# A helical minibinder against a bacterial stress-response A/B barrel protein

The binder covers a mostly helical face of a bacterial stress-response A/B barrel domain-containing protein. A hydrophobic patch of valine, leucine and proline lies in the middle, with two aspartates on a strand to one side and a charged helix to the other.

Target sequence: MDKPLLRHVVLLKFKDESSPEDIQKVEEAFIALKDKISLIKDFEWGTNNSPEGLNKGLTHCFFVTFESEKDRDDYLPHPAHKEFVDLLLPHLDDVTVVDYWAK

Starting binder, 91 residues: GFHKLSEEELENFKLLTPEDRREVEALYREFENNAKNVSERMIKNASPKASKAEVMRRVMIAIKFLEWQFYAAVKQVIRRNKERREAAASQ

Modelled complex:
């Protein structure tokens, strides 16, 4: 049957003082990871437009899919991912991460 | 937290060679240095409008990212050692 899919969902809020240009560079760097890290099975992202007032200020969702815990665990210390994190952290206000096996 | 080593990984950690343990020690020193440097830079470069509590909250988040990378790298060392042991046992 189909391989199990491990979802790695990253919801971010950027600092109010970060410029739109800096935020765009972070967005582009995250998107580029799919081309740099073959472990990523699928990638999707968007900005949070939920109307319910329950978004907790989190403005961005980056939805990464892996085929195994091994692939996720190899992704995290991958040099390209480390470079991305170095670019992200100066602009990051808050984050929530949800990892789960798709059912 | 939840990204620390599993029971199986802890058992396999005990089987690391001295060379593998030196690699883990180097990863830990790298993590410590990065956490110190990131923390110092974030505090120094903080917006004057950000409260001390807000700055420290952001620092803790950054350290968690670095810790996450560290544990993932340690898991790679453990897995490579396990694979070497399994390959040796099959011959």
């Amino acid at each position: 049957m189909d391989k199990p899919l491990l979802r790695h969902v990253v919801l971010l809020k950027f600092k109010d003082e970060s410029s739109p240009e800096d935020i765009q560079k972070v967005e582009e760097a995250f998107i580029a990871l799919k081309d740099k890290i073959s472990l990523i099975k699928d990638f999707e992202w968007g900005t949070n437009n939920s109307p319910e007032g329950l978004n907790k200020g989190l403005t961005h969702c980056f939805f990464v899919t892996f085929e195994s815990e091994k692939d996720r665990d190899d992704y995290l210390p991958h040099p390209a991912h480390k470079e991305f994190v170095d670019l992200l952290l100066p602009h990051l206000d808050d984050v929530t991460v949800v990892d789960y096996w798709a059912k | 937290g939840f990204h620390k080593l599993s029971e199986e990984e802890l058992e396999n950690f005990k089987l690391l060679t001295p060379e593998d343990r030196r690699e883990v020690e180097a990863l830990y020193r790298e993590f410590e240095n990065n956490a110190k440097n990131v923390s110092e830079r974030m505090i120094k470069n903080a917006s004057p409008k950000a409260s001390k509590a807000e700055v420290m909250r952001r620092v803790m988040i950054a350290i968690k990212f670095l810790e996450w990378q560290f544990y993932a790298a340690v898991k790679q060392v453990i897995r490579r050692n396990k694979e070497r042991r399994e390959a040796a046992a099959s011959q």

The binder lays its third helix across this face. All structures and binding outcomes here are a model's predictions, not measurements. Each step changes the current lead, initially the starting design.

## Step 1

With p.Phe65Trp/p.Trp68Ala, the modelled interface improves, and this becomes the current lead. On binder helix 3, Trp65 covers the same target residues as phenylalanine did: Val85, Leu88, Leu89, Leu92 and Val95. Binder Ala68 gives up packing against target His8, Leu76 and Val97. The larger ring at 65 may compensate, but neither change is tested alone.

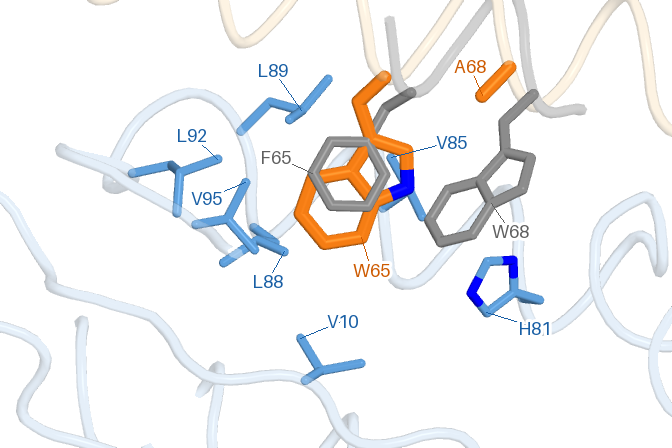
The p.Phe65Trp/p.Trp68Ala changes, with old side chains gray, new ones orange, and target residues including Val85, Leu88 and Leu89 blue. In every panel, a dashed line is a polar contact in that particular model; some don't hold up in repeat predictions, and the text doesn't count them.

## Step 2

The p.Arg41Ile/p.Leu66Tyr/p.Ala72Gln variant ranks far worse. The binder shifts: its Tyr66 only grazes target Leu89, and its Gln72 loses alanine's packing against target Leu76 and Pro77. Binder position 41, on helix 2, has no stable contact either way. Glutamine may be too long for the space at 72.

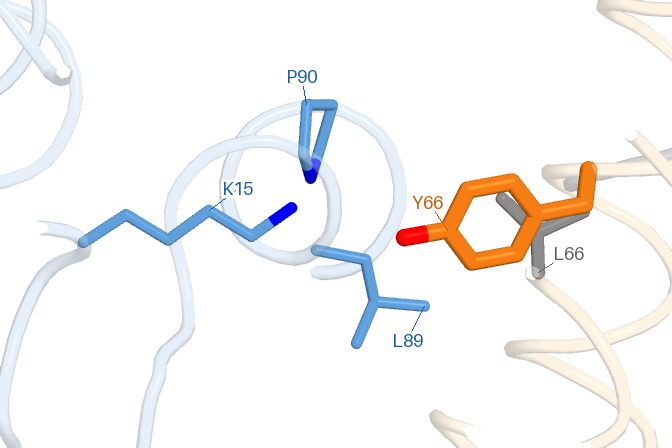
The p.Leu66Tyr change near target Leu89 and Pro90, with the old binder superimposed on the new pose.

## Step 3

Under p.Arg58Lys/p.Leu66Arg, the modelled interface deteriorates sharply. Binder Lys58 keeps the salt bridge to target Asp93 but loses the one to Glu17. Binder Arg66 trades packing on target Leu89 for a salt bridge with Asp86, and binder Trp65 also leaves that leucine. A charge pair may be poor compensation for uncovering hydrophobic surface.

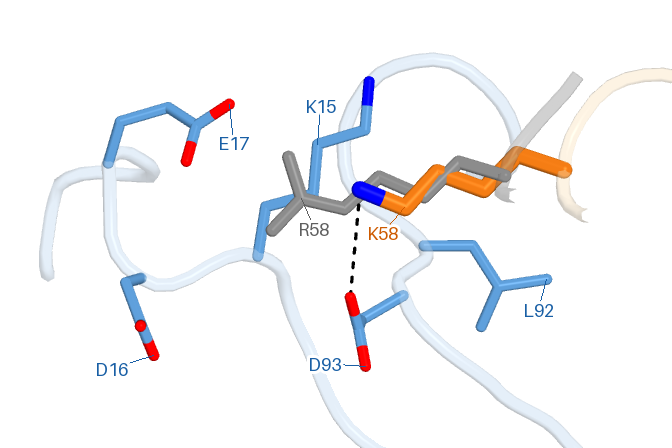
The p.Arg58Lys change beside target Lys15, Glu17 and Asp93.

## Step 4

The p.Ala62Tyr/p.Leu66Met/p.Ala73Val combination badly underperforms in silico. Binder Tyr62 still meets target Leu89 and binder Val73 settles against target Pro77, but the methionine makes no lasting contact. The salt bridge from binder Glu30 to target Lys82 also goes, suggesting that bulk at 62 disturbs the binder's seating.

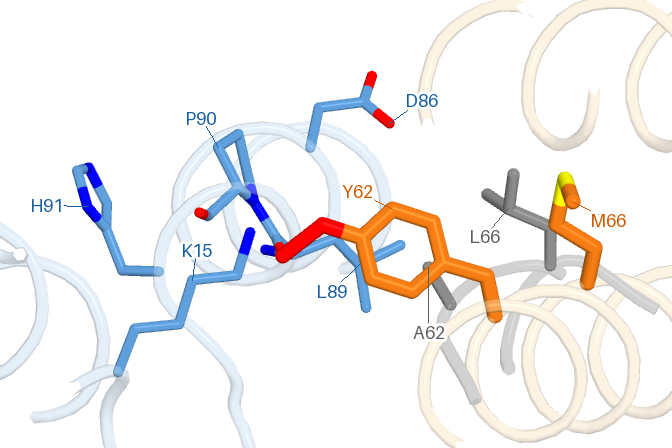
The p.Ala62Tyr/p.Leu66Met changes around target Asp86, Leu89 and Pro90.

## Step 5

With p.Arg57Glu/p.Ile61Val/p.Leu66Arg, the design ranks far worse. Binder Arg57 held target Asp93 by a salt bridge and a backbone hydrogen bond; glutamate makes neither and is probably repelled. The shorter binder Val61 only brushes target Asp94, while binder Arg66 again exchanges target Leu89 for Asp86.

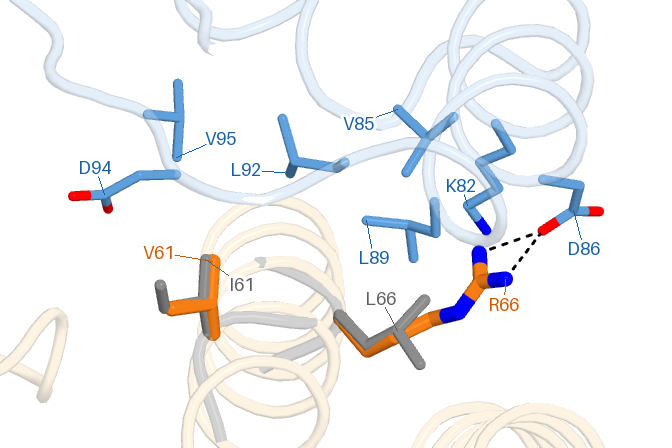
The p.Ile61Val/p.Leu66Arg changes with target Asp86, Leu89 and Asp94.

## Step 6

The p.Glu30Ile/p.Arg58Lys/p.Arg79Asp variant also ranks far worse. It cannot be placed reliably, so its contacts are unknown. All three original side chains formed salt bridges, and the change at binder position 79 puts an acid where arginine paired with target Asp74, a plausible source of repulsion.

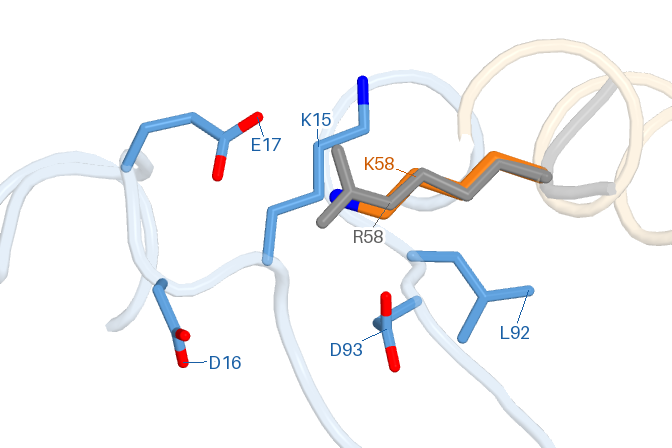
The p.Arg58Lys change near target Glu17 and Asp93, with the variant superimposed on the earlier pose.

## Step 7

The modelled interface deteriorates with p.Arg57Pro/p.Ala72Met. Binder Met72 adds target Asp73 to its packing partners, but binder Pro57 loses both links to target Asp93. Proline has no charge or hydrogen-bond donor to offer an aspartate, and it may also distort helix 3.

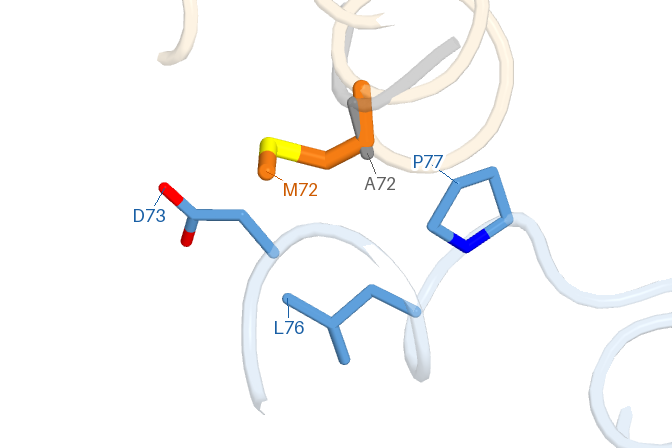
The p.Ala72Met change against target Asp73, Leu76 and Pro77.

## Step 8

The p.Arg58His/p.Leu66Tyr pair ranks about level, and the current lead stays. Binder His58 replaces arginine's salt bridges with hydrogen bonds to the side chain and backbone of target Asp93. Binder Tyr66 keeps target Leu89 covered while hydrogen-bonding to Asp86. Packing is both gained and lost elsewhere, so the effects may cancel.

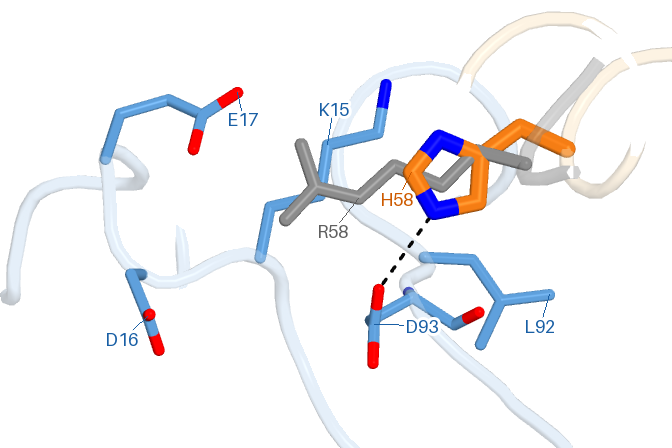
The p.Arg58His change beside target Lys15, Glu17 and Asp93.

## Step 9

With p.Ala50Lys/p.Ala62Trp, the design underperforms heavily in silico. Binder loop position 50 only skims target Glu17 before and after. Binder Trp62 reaches across target Leu89 to Pro90, but binder Leu66 and Arg58 lose their packing on target Leu89 and Asp93, respectively. The large ring seems to crowd out its neighbours.

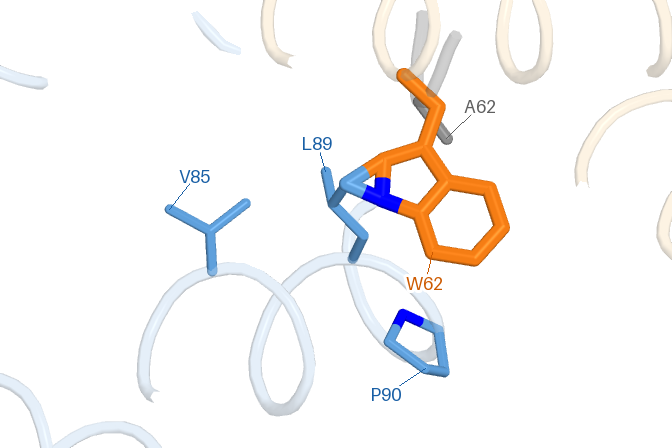
The p.Ala62Trp change near target Val85, Leu89 and Pro90.

## Step 10

The p.Ala62Met/p.Leu66Met variant ranks far worse. Binder Met62 touches target Leu89, but binder residues 65 and 66 both come off it, and binder Glu30 loses target Lys82. Even a flexible side chain may be too large at 62, though Met66 could share the blame.

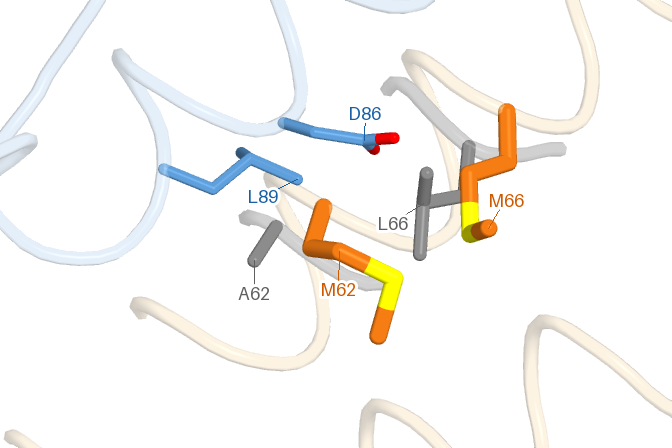
The p.Ala62Met/p.Leu66Met changes beside target Asp86 and Leu89.

## Step 11

After p.Arg57Met/p.Ala62Leu/p.Leu66Arg, the modelled interface deteriorates severely. No dependable binding arrangement emerges to explain this. Chemically, the changes remove a positive partner for target Asp93 and bring both bulk and charge to positions that faced target Leu89.

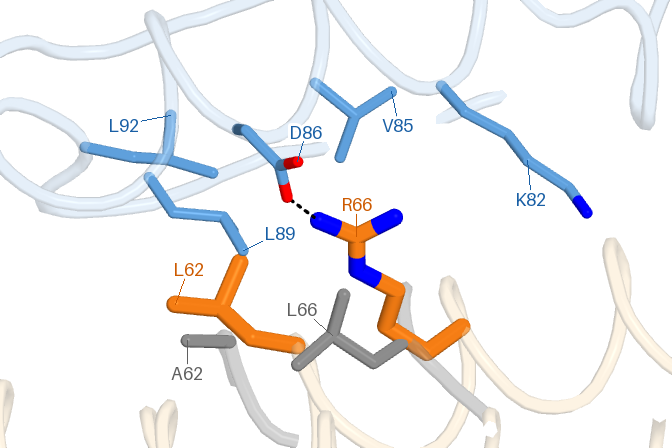
The p.Ala62Leu/p.Leu66Arg changes with target Val85, Asp86 and Leu89.

## Step 12

The p.Ser47Gly/p.Arg57Lys pair ranks worse. Binder Lys57 preserves both the salt bridge and the backbone hydrogen bond to target Asp93, while Gly47, in a binder loop, loses contact with target Glu17. The cost could lie in a looser loop or in lysine's poorer imitation of arginine's broad charged group.

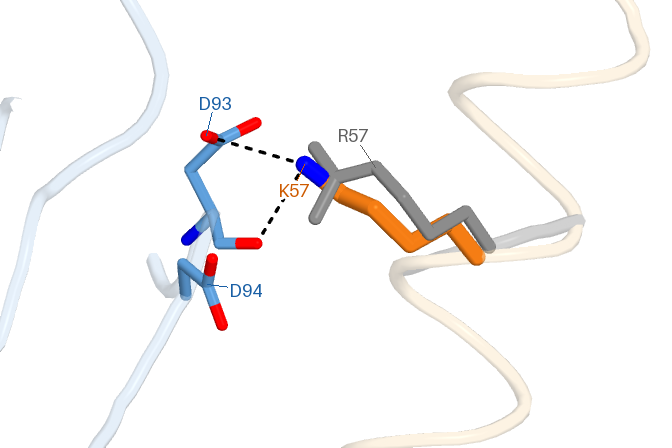
The p.Arg57Lys change facing target Asp93 and Asp94.

## Step 13

With p.Glu30Tyr/p.Gln76Arg, the design underperforms in silico. Binder Arg76 turns a hydrogen bond with target Asp74 into a salt bridge. On binder helix 2, however, Tyr30 forfeits the salt bridge to target Lys82 and scarcely reaches Asp86, which may outweigh that gain.

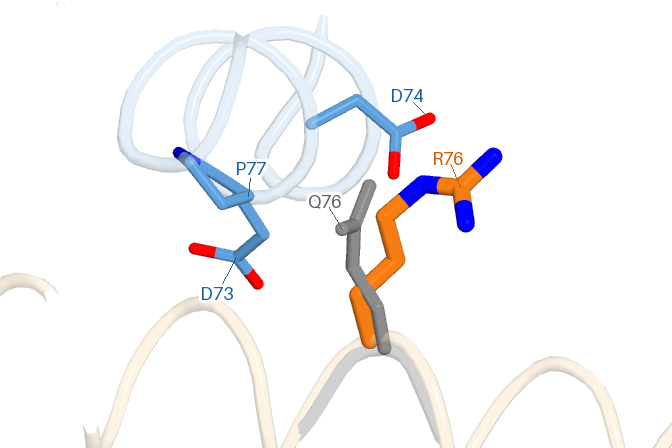
The p.Gln76Arg change near target Asp73, Asp74 and Pro77.

## Step 14

The p.Val38Met/p.Met42Leu variant ranks better and becomes the current lead. Both positions lie on binder helix 2. Met38 reaches target Leu89 and Pro90, where valine had no stable contact, and binder Leu42 rests on that proline, replacing methionine's glancing contacts. Together they appear to extend the hydrophobic interface without crowding helix 3.

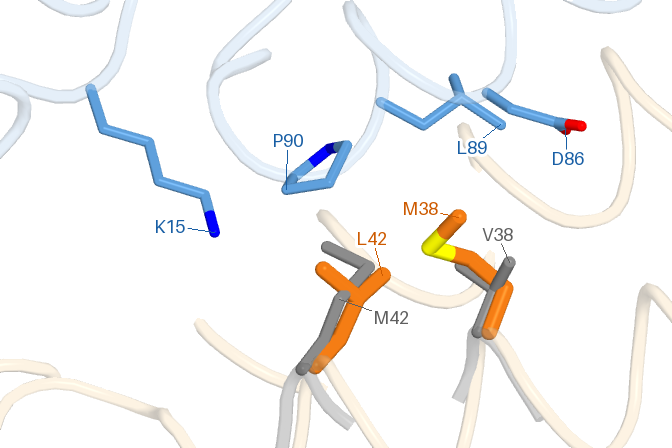
The p.Val38Met/p.Met42Leu changes around target Leu89 and Pro90.

## Step 15

The modelled interface deteriorates sharply under p.Met38Trp/p.Ala62Trp/p.Arg79His. Binder Trp38 keeps target Pro90 but exchanges Leu89 for Asp86. Binder Trp62 sits on that leucine, while binder Leu66 again loses it. Binder His79 drops the salt bridge to target Asp74. New salt bridges elsewhere apparently cannot offset these losses.

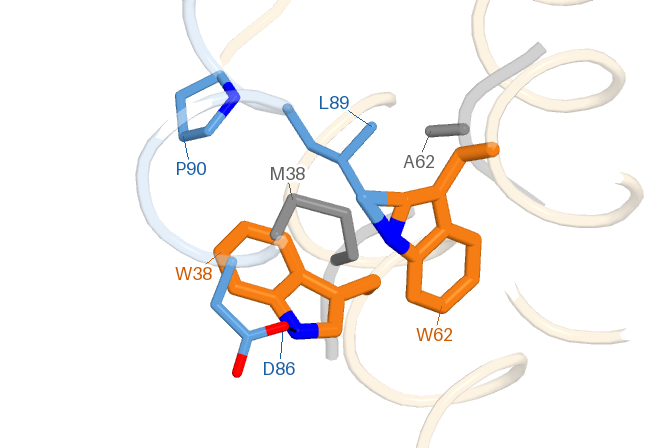
The p.Met38Trp/p.Ala62Trp changes with target Asp86, Leu89 and Pro90.

## Step 16

The p.Trp65Met/p.Leu66Tyr/p.Ala72Gly combination outperforms the current lead in silico and replaces it. Binder Met65 retains target Val85, Leu88 and Leu89 but releases Leu92 and Val95. Binder Tyr66 keeps target Leu89 and adds a hydrogen bond to Asp86, while binder Gly72 only brushes the surface.

Further along, binder Arg57 gains a salt bridge to target Asp94 and binder Ile61 reaches target Val95, although binder Arg58 loses target Glu17. Smaller residues at 65 and 72 may let the helix settle differently. Tyr66 also appeared in steps 2 and 8 without a gain, so its setting probably matters.

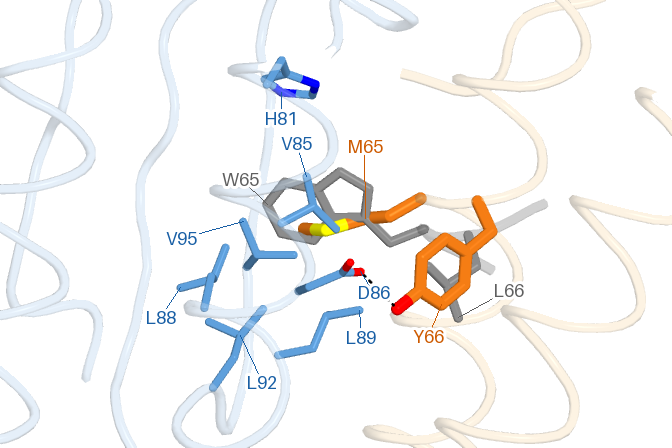
The p.Trp65Met/p.Leu66Tyr changes among target Val85, Asp86, Leu88 and Leu89.

## Step 17

With p.Asn34Lys/p.Lys64Arg, the ranking is essentially unchanged, and neither change is kept. Lys34, on binder helix 2, gains a salt bridge to target Asp86, while binder position 64 remains out of contact. The new pair may be too exposed to water to add much.

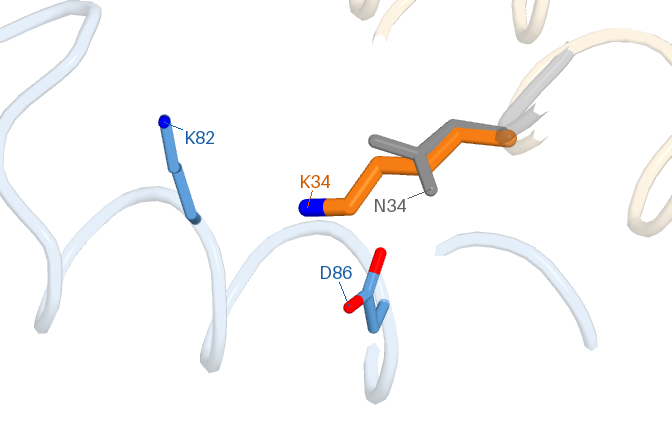
The p.Asn34Lys change near target Lys82 and Asp86.

## Step 18

The p.Asn34Glu/p.Arg41Tyr/p.Ala50Asp variant roughly matches the current lead, which stays. Binder Glu34 pairs with target Lys82, and binder Tyr41 lies against target Pro90 as arginine did. Binder Asp50 brings a like charge near target Glu17, and packing on target Asp94 is lost, possibly cancelling any benefit.

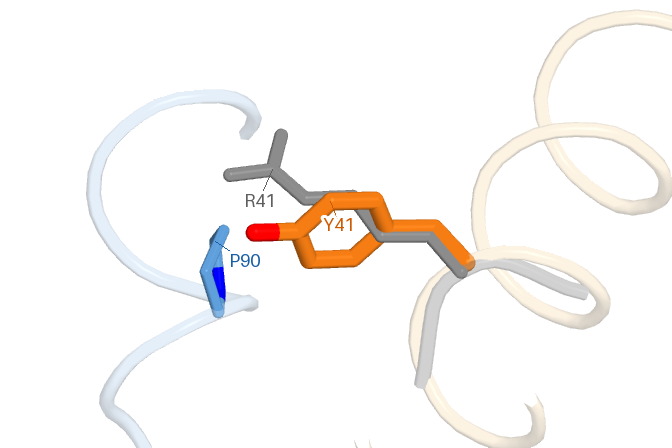
The p.Arg41Tyr change beside target Pro90.

## Step 19

The modelled interface holds about steady with p.His3Ala/p.Arg41Leu/p.Ala50Glu, and the current lead is retained. Binder loop position 3 has no stable target contact, and binder Leu41 and Glu50 only graze target Pro90 and Lys15, respectively. Binder Arg58 loses its salt bridge to target Asp93; the contacts do not explain why this costs so little.

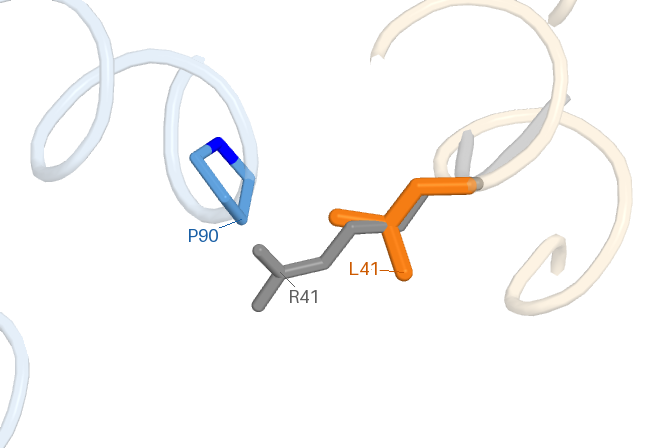
The p.Arg41Leu change beside target Pro90.

## The resulting design and what the target favors

The best design comes from step 16 and carries the changes of steps 1 and 14 forward, with position 65 changed again. Relative to the start it is p.Val38Met/p.Met42Leu/p.Phe65Met/p.Leu66Tyr/p.Trp68Ala/p.Ala72Gly. It ranks far better than the start, and its interface is predicted with confidence.

Final binder: GFHKLSEEELENFKLLTPEDRREVEALYREFENNAKNMSERLIKNASPKASKAEVMRRVMIAIKMYEAQFYGAVKQVIRRNKERREAAASQ

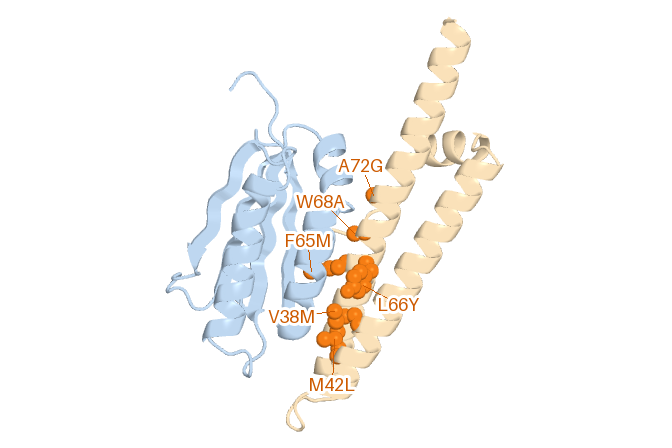
The whole final complex, with the target pale blue, the binder pale orange, and side chains that differ from the start as orange spheres.

Since every step combines changes, preferences at single positions are inferences. The predictions favor close hydrophobic cover of target Val85, Leu88, Leu89 and Pro90. Binder helix 3 supplies it through a small Ala62, a hydrophobic residue such as methionine at 65, and leucine or tyrosine at 66, where tyrosine can also bond to target Asp86. The Met38 and Leu42 pair brings in binder helix 2. Small residues suit binder position 72, and 68 needs no large ring.

Around that core, the predictions favor complementary charges: binder Arg57 against target Asp93 and Asp94, with binder Ile61 packed alongside, binder Arg79 against target Asp74, and binder Glu30 against target Lys82. Binder position 58 accepts arginine, or histidine in the company of Tyr66, whereas both lysine variants rank far worse. Extra salt bridges from binder position 34 bring no evident gain.

The predictions argue against enlarging binder Ala62 or position 72, replacing Arg57, removing the charges at 30 and 79, or putting arginine or methionine at 66 at the expense of packing on target Leu89.